Reading an antibody interface with PvuIIC, substitution by substitution

The starting design is an antibody Fv, a pair of heavy and light variable domains, that sits across several helices and adjoining loops of the bacterial transcriptional regulator PvuIIC. Nothing here is measured in a lab: every structure and every outcome is a computed prediction.

The target sequence: MTKEEEKQILVDFASRVKQRRESLDISQEKLAGIAGLHRTYIGSLERAEKIPSLITIVKITKALQINISDLIII

The starting design: VH: QVQLVQSGAEVKKPGASVKVSCKASGYTFTNDVINWMRQAPGQGLEWMGWITVFVDEPKYADKFQGRVTFTLDTSISTAYMELSRLRSDDTAVYYCARLETPAMALGYWGQGTLVTVSS VL: DVVMTQSPLSLPVTLGQPASISCRSSQSLVYSRGFALLHWYLQKPGQSPQLLIYKVSNRYSGVPDRFSGSGSGTDFTLKISRVEAEDVGVYYCMQTRQVHSTFGQGTKLEIK

A model of the two together, with the target as the first chain:
């Protein structure tokens, strides 16, 4: 997988997280709190500055109350 | 139907602890955010904090930090609130409630648990 | 924490007349361009609180259309177009925008 392909995957994921979070009208810090993440993590993620672990993806998915397939499309 | 059923009333002495249970039924207890509130006699609602069922990292109101603990037993779909070093001004009805998505509001409430702290 | 201030704290109303309750927040409850996370609850005598209005103006399931909410930013209003006997109780506004949620002091509605 090229670095460009990796970056695009991260940008798409970040965009889907942002879209779902905004549909709930909650802040990045509120989502981080619900997901049990550091208060700045969602901001960094949505700017495509962090590569989340599998466990972090699961936490975010549960906090947003959606399926993992809604955030990751292969 | 979705229900939150709380444990019965309790009488405690100052300095003791109390543990109130909140059992969920009628739905899958996996993604809930359970909030805890209290209401002193003749007074308003006060938010104490919340716990996310799938994450063991609760959030507490500053007033209760260091005295309150939220825990879970997911095998029986139950949340707990424990308040320590009880004082007479902790006498209140304690409520649990579930945060609803997408409303982001408390849509389902327990029936309340009266905790009386007296010497 | 965000301080929620309600007025009036006591509201005697003649049956069949309108009622209006104000709630003010110490800071804006709007995230970006979304809806404010400001909600209204009714606690009838001897009962648990029940959700009436969520996100400023959305009636919760089963809530009569005589209840309406409005407002923006820091100023919010709950209105009852024609008060009925079953509307007696204490009304609370609540914000859930912040990690720490907060309630207003409550407004006791009574039939005079």
């Amino acid at each position: 997988m090229t670095k460009e392909e990796e970056k695009q995957i991260l940008v798409d994921f970040a965009s889907r997280v942002k879209q779902r979070r905004e549909s709930l009208d909650i802040s990045q810090e509120k989502l981080a709190g619900i997901a049990g993440l550091h208060r700045t993590y969602i901001g960094s993620l949505e700017r495509a500055e962090k590569i989340p672990s599998l466990i972090t993806i699961v936490k975010i998915t549960k906090a947003l109350q959606i399926n993992i397939s809604d955030l990751i499309i292969i | 139907q979705v229900q939150l059923v709380q444990s019965g009333a309790e009488v405690k002495k100052p300095g003791a602890s109390v543990k109130v249970s909140c059992k969920a039924s009628g739905y899958t207890f996996t993604n809930d955010v359970i909030n805890w509130m209290r209401q002193a006699p003749g007074q308003g609602l006060e938010w104490m904090g919340w716990i996310t069922v799938f994450v063991d990292e609760p959030k507490y109101a500053d007033k209760f930090q260091g005295r309150v603990t939220f825990t879970l037993d997911t095998s029986i779909s139950t949340a707990y609130m424990e308040l320590s070093r009880l004082r007479s001004d902790d006498t209140a009805v304690y409520y649990c409630a579930r945060l609803e998505t997408p409303a982001m509001a408390l849509g389902y409430w327990g029936q309340g648990t009266l905790v009386t702290v007296s010497s | 924490d965000v301080v929620m201030t309600q007025s009036p704290l006591s509201l005697p109303v003649t049956l069949g007349q309108p009622a209006s309750i104000s709630c003010r927040s110490s800071q804006s409850l709007v995230y970006s361009r979304g809806f404010a996370l400001l909600h209204w609850y009714l606690q009838k005598p001897g009962q648990s609180p029940q959700l009436l209005i969520y996100k400023v103006s959305n009636r919760y399931s089963g809530v009569p259309d005589r209840f309406s909410g409005s407002g923006s930013g820091t100023d919010f209003t709950l209105k009852i177009s024609r008060v009925e006997a079953e509307d007696v109780g204490v009304y609370y506004c609540m914000q859930t925008r912040q990690v720490h949620s907060t309630f207003g002091q409550g407004t006791k509605l009574e039939i005079k």

Residues are numbered sequentially along each chain, not by an antibody scheme. The heavy chain covers the target from Gly33 to Gly36 and from Lys59 to Gln65, and its CDR-H3 loop also reaches target Leu24 and Ile26. The light chain gathers around target Asp25, with further contacts between target Arg21 and Lys30. Each step is made on the best design so far, the current lead, and compared with it.

The first step is heavy F54Q, in CDR-H2, where the phenylalanine lies against target Lys59, Lys62 and Ala63. With F54Q, the binder is expected to bind less tightly, so the phenylalanine stays. The variant has no reliable pose to inspect, but a polar amide is plausibly a poorer partner than a flat ring for an alanine and the hydrocarbon stems of lysines.

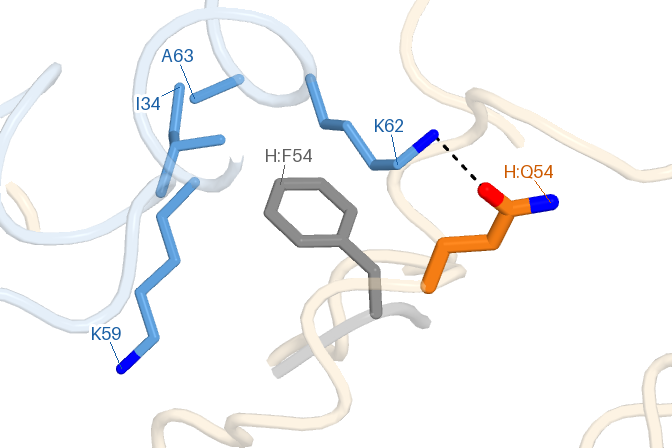
Heavy F54Q, with the old side chain in gray, the new one in orange, and target Ile34, Lys59, Lys62 and Ala63 in blue. The close-ups each come from a single predicted structure, whose polar contacts are dashed; the text follows the consensus of the predictions, so the two can differ.

Heavy E57A, in the same loop, trims a glutamate that only grazes target Gly36. Predicted binding strength for this variant is far lower than for the current lead, and the substitution is dropped. The variant cannot be placed with confidence, and so faint a contact does not explain so large a loss.

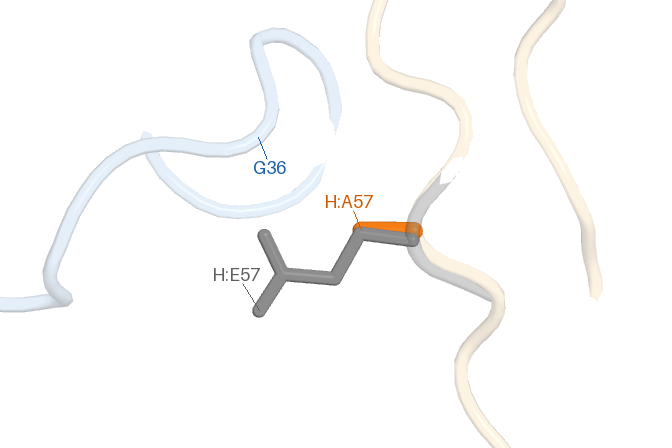
Heavy E57A, laid onto the earlier design's pose, beside target Gly36.

Heavy F54W puts a larger aromatic in place of the ring resting on target Lys59, Lys62 and Ala63. By prediction, F54W leaves the binder holding the target far less tightly, and the lead is unchanged. No trustworthy pose emerges. Taken with the glutamine result, this suggests that size and shape matter here along with hydrophobicity.

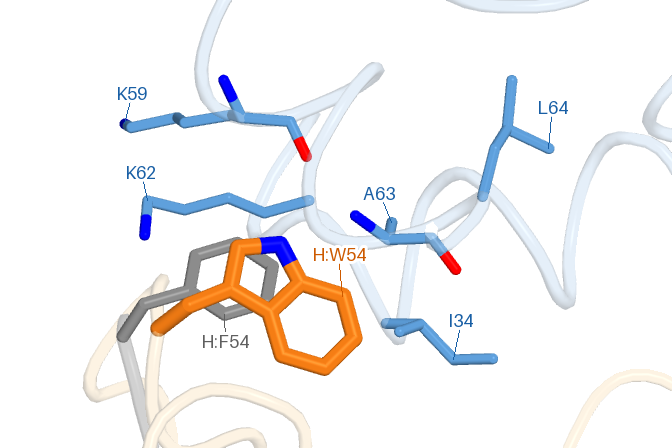
Heavy F54W, overlaid on the earlier pose, with target Ile34, Lys59, Lys62, Ala63 and Leu64.

In CDR-H1, heavy N31Y replaces an asparagine that touches target Lys62 and hydrogen bonds to it. The substitution is predicted to reduce affinity and is set aside. Where the tyrosine would sit is uncertain, but its long, rigid side chain may be unable to reproduce the asparagine's close polar contact.

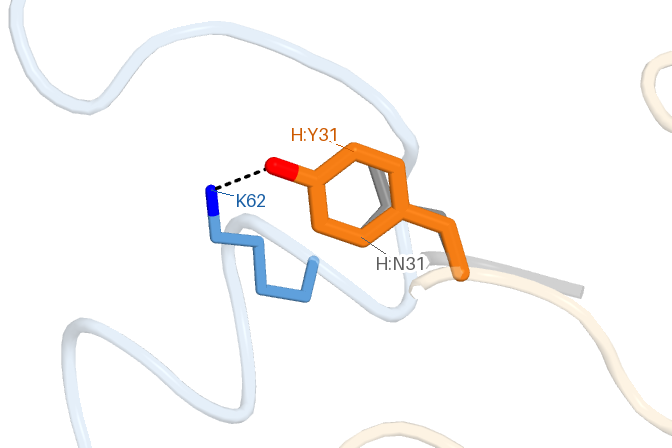
Heavy N31Y next to target Lys62.

Heavy N31E swaps that same partner of target Lys62 for an acid. The change badly hurts modelled binding, so the asparagine remains. A glutamate near a lysine looks attractive on paper, yet there is no dependable pose to show a salt bridge. Since both replacements are larger than asparagine, the position may prefer a compact side chain.

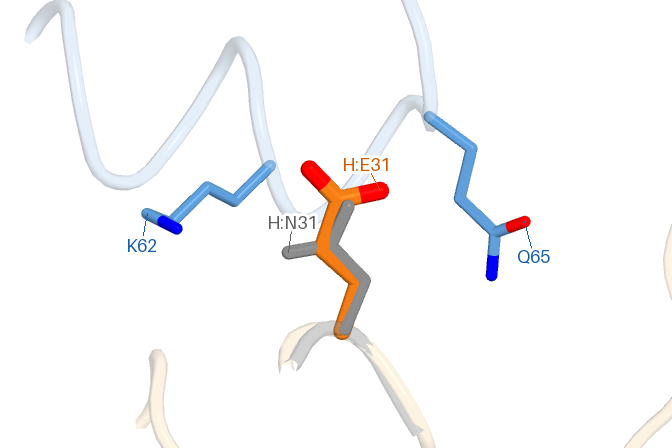
Heavy N31E, superimposed on the earlier pose, with target Lys62 and Gln65.

Heavy V33Y, also in CDR-H1, enlarges a valine that just brushes target Ile34. Its computed effect on binding is strongly unfavorable, and the valine is kept. With no convincing pose, the reason is a guess: there may be too little room for a tyrosine between this loop and the target.

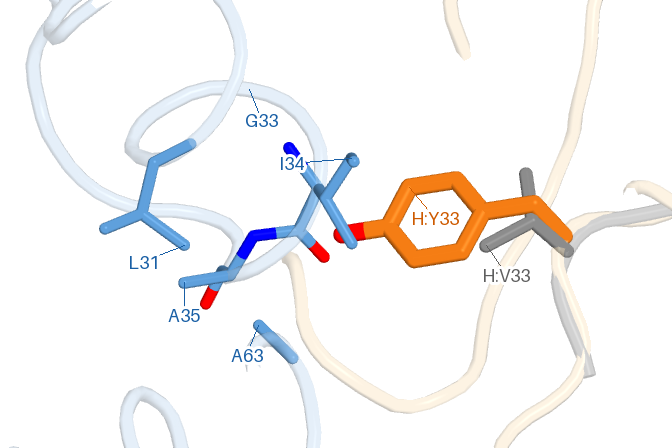
Heavy V33Y, laid onto the earlier pose, with target Leu31, Gly33, Ile34, Ala35 and Ala63.

Light F35L alters a CDR-L1 residue that leans on target Asp25 and hydrogen bonds to it through its own backbone. With F35L, the binder is expected to bind far less tightly, so the starting design is still the lead. The new contacts cannot be read reliably. Evidently a hydrophobic side chain is not in itself enough beside this aspartate.

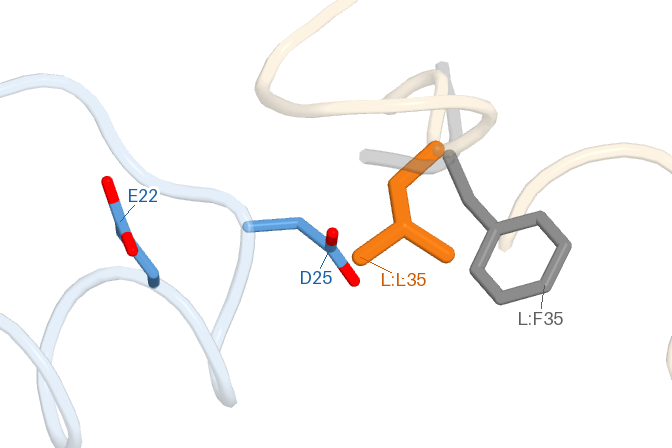
Light F35L, overlaid on the earlier pose, with target Glu22 and Asp25.

In CDR-H3, heavy T101I replaces a threonine that contacts target Gln65 and hydrogen bonds to it. Predicted binding strength is higher than for the current lead, and this variant takes over. The isoleucine gives up the hydrogen bond but stays against Gln65 and reaches target Leu24, while heavy Met104 loses its own contact with that leucine. The likely gain is a better hydrophobic fit, since isoleucine keeps threonine's branched shape and offers the leucine more nonpolar surface.

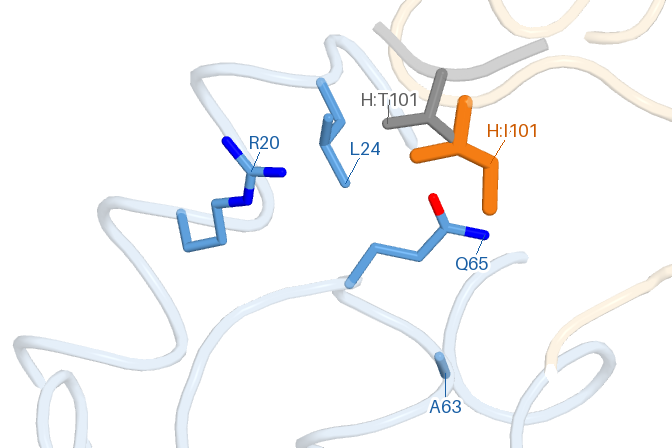
Heavy T101I among target Arg20, Leu24, Ala63 and Gln65.

The next step is light Y31G + F35N, both in CDR-L1. The tyrosine lies across target Arg21, Ile26 and Ser27, and the phenylalanine meets target Asp25 as before. The prediction is that the pair leaves the binder holding the target more tightly, and both are carried forward.

Light Gly31 makes no lasting contact, while light Asn35 sits against target Asp25 and hydrogen bonds to it. Light Arg33 now reaches target Glu22 and Ser23. Heavy Met104 regains target Leu24, though light Lys55 loses a hydrogen bond to that leucine's backbone. An amide can donate a hydrogen bond to a carboxylate, as the leucine side chain tried earlier cannot, and removing the tyrosine may let the loop settle differently. Because the substitutions arrive together, neither can take the credit alone.

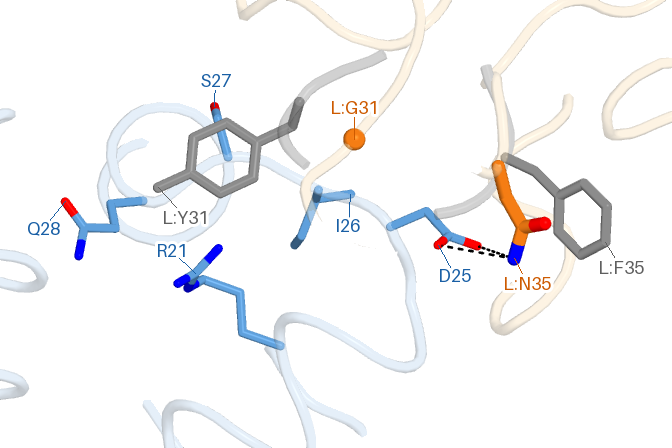
Light Y31G + F35N with target Arg21, Asp25, Ile26, Ser27 and Gln28.

Heavy D56G removes a CDR-H2 side chain that has no consistent contact with the target. It is predicted to be neutral for affinity and is not kept. The glycine makes no steady contact either, but other residues shift. Heavy Glu57 takes over target Gly36 from heavy Val55, heavy Thr52 loses its hydrogen bond to the backbone of target Ile34, and the backbone of heavy Asn31 gains one to target Gln65. These trades may simply cancel.

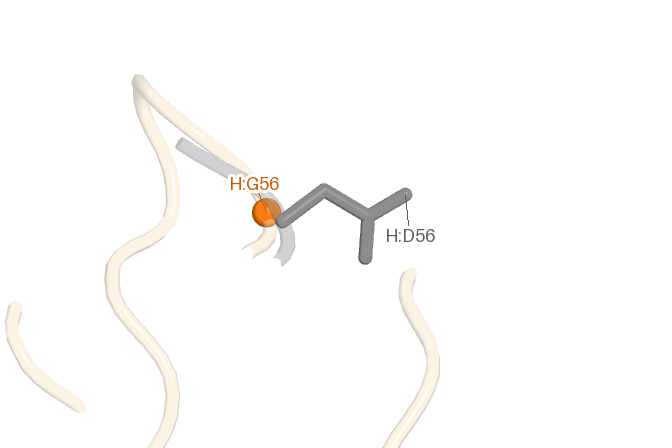
Heavy D56G, with no target residue near enough to draw.

Heavy F54T puts a small polar residue where the ring spans target Lys59, Lys62 and Ala63. The change badly hurts computed binding, and the lead stands. Threonine reaches only Lys62, and heavy Asn31 loses its hold on that lysine. New contacts, including heavy Val55 against target Lys59, apparently do not compensate. With glutamine, tryptophan and threonine all falling short, this patch seems to suit a nonpolar ring of phenylalanine's size.

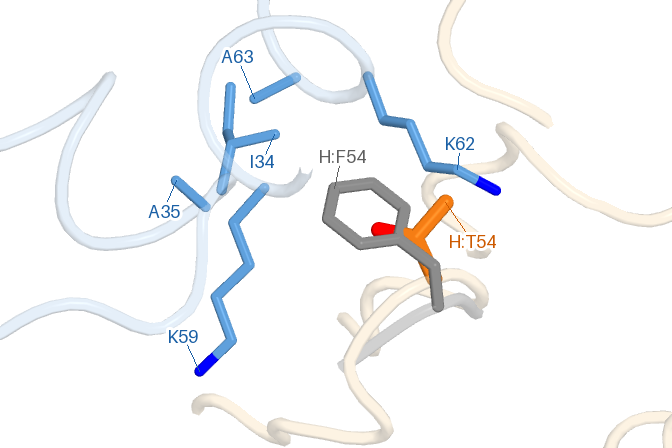
Heavy F54T with target Ile34, Ala35, Lys59, Lys62 and Ala63.

Light K55R, in CDR-L2, exchanges a lysine that forms a salt bridge with target Asp25. Its predicted effect on binding is about nil, so the lysine stays. Arginine keeps the bridge and adds a hydrogen bond to the backbone of target Leu24, while light Asn35 loses its bond to Asp25. The shared positive charge is probably what counts.

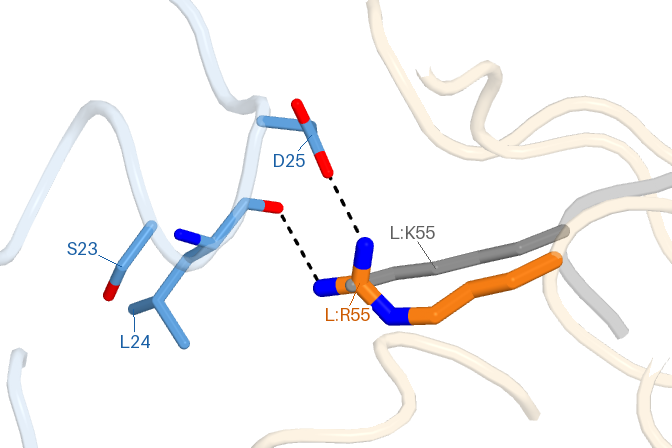
Light K55R beside target Ser23, Leu24 and Asp25.

Heavy T52H replaces a CDR-H2 threonine that nestles against target Ile34 and hydrogen bonds to its backbone. With T52H, the binder is expected to bind far less tightly, and the threonine is retained. The histidine instead touches target Lys62 and bonds to its backbone, while heavy Phe54 leaves target Lys59 and Ala63 and picks up target Val58. The bulkier residue seems to cost the loop an anchor and unseat the nearby ring.

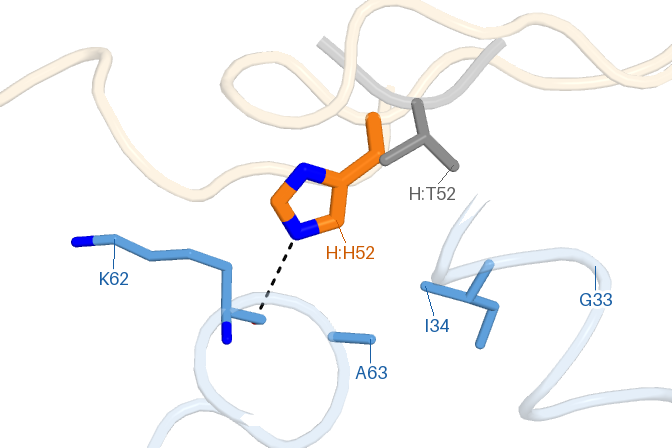
Heavy T52H with target Gly33, Ile34, Lys62 and Ala63.

Heavy K59R changes the antibody's own Lys59, which rests on target Gly33. Modelled binding strength is about level with the current lead, which keeps its place. The arginine only skims target Ala32, Gly33 and Leu37. Among other shifts, heavy Trp50 loses target Ile34 and heavy Val55 gains target Lys59. Either long, basic side chain appears acceptable here.

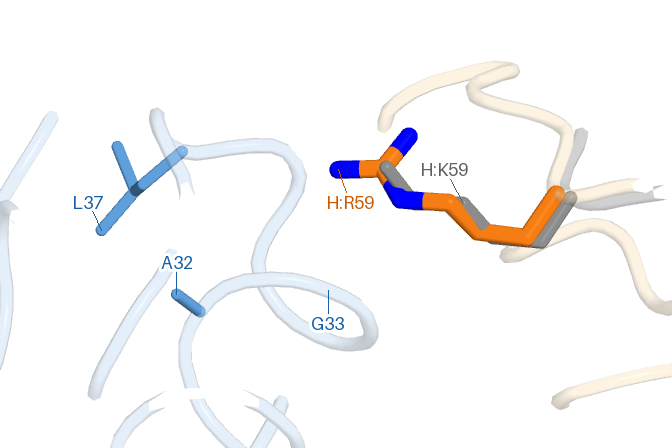
Heavy K59R near target Ala32, Gly33 and Leu37.

Heavy P102E, in CDR-H3, replaces a proline in glancing contact with target Leu24. By prediction, P102E leaves the binder holding the target more tightly, and it joins the lead. The glutamate forms a salt bridge with target Arg20, and light Lys55 recovers its hydrogen bond to the backbone of target Leu24. Heavy Met104 slips off that leucine, and light Arg97 gives up some contact with target Asp25 and Ser27. The likely benefit is a new charge pair at a position that had been touching very little.

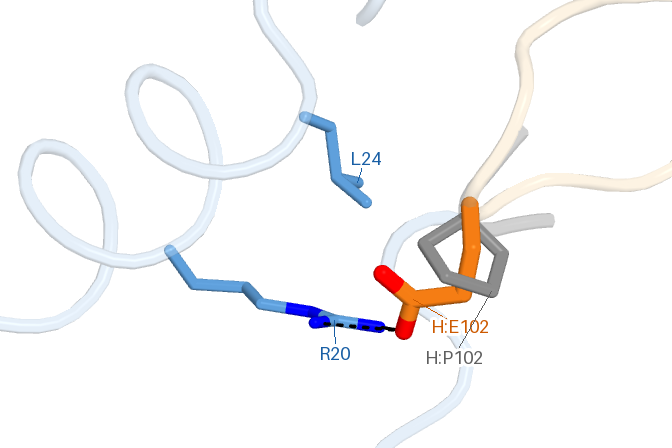
Heavy P102E with target Arg20 and Leu24.

The best design of the series therefore carries heavy T101I + P102E and light Y31G + F35N. It is predicted to bind far better than the starting design, with moderate confidence in the modelled interface.

Its sequence: VH: QVQLVQSGAEVKKPGASVKVSCKASGYTFTNDVINWMRQAPGQGLEWMGWITVFVDEPKYADKFQGRVTFTLDTSISTAYMELSRLRSDDTAVYYCARLEIEAMALGYWGQGTLVTVSS VL: DVVMTQSPLSLPVTLGQPASISCRSSQSLVGSRGNALLHWYLQKPGQSPQLLIYKVSNRYSGVPDRFSGSGSGTDFTLKISRVEAEDVGVYYCMQTRQVHSTFGQGTKLEIK

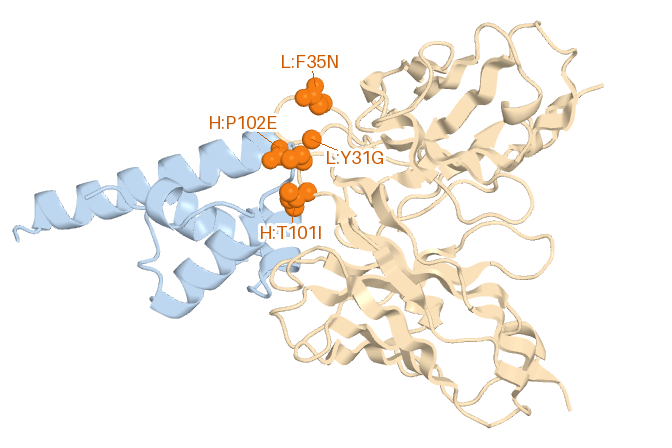
The whole final complex, with the target in pale blue, the binder in pale orange and the side chains that differ from the start as orange spheres.

Against this target, the predictions favor a close fit from the first two heavy-chain loops: phenylalanine at heavy 54 against target Lys59, Lys62 and Ala63, a small hydrogen-bonding threonine at heavy 52 for the backbone of target Ile34, and a compact asparagine at heavy 31 beside target Lys62. In CDR-H3 they favor a branched hydrophobic residue at heavy 101 for target Leu24 and an acid at heavy 102 for target Arg20. Around target Asp25 they favor polar partners, with lysine or arginine at light 55 and asparagine at light 35, the latter tested only alongside glycine at light 31.

The predictions argue against extra bulk at heavy 31, 33 and 52, a larger ring or a polar residue at heavy 54, and leucine at light 35. They also disfavor trimming heavy Glu57 to alanine, even though that residue hardly meets the target.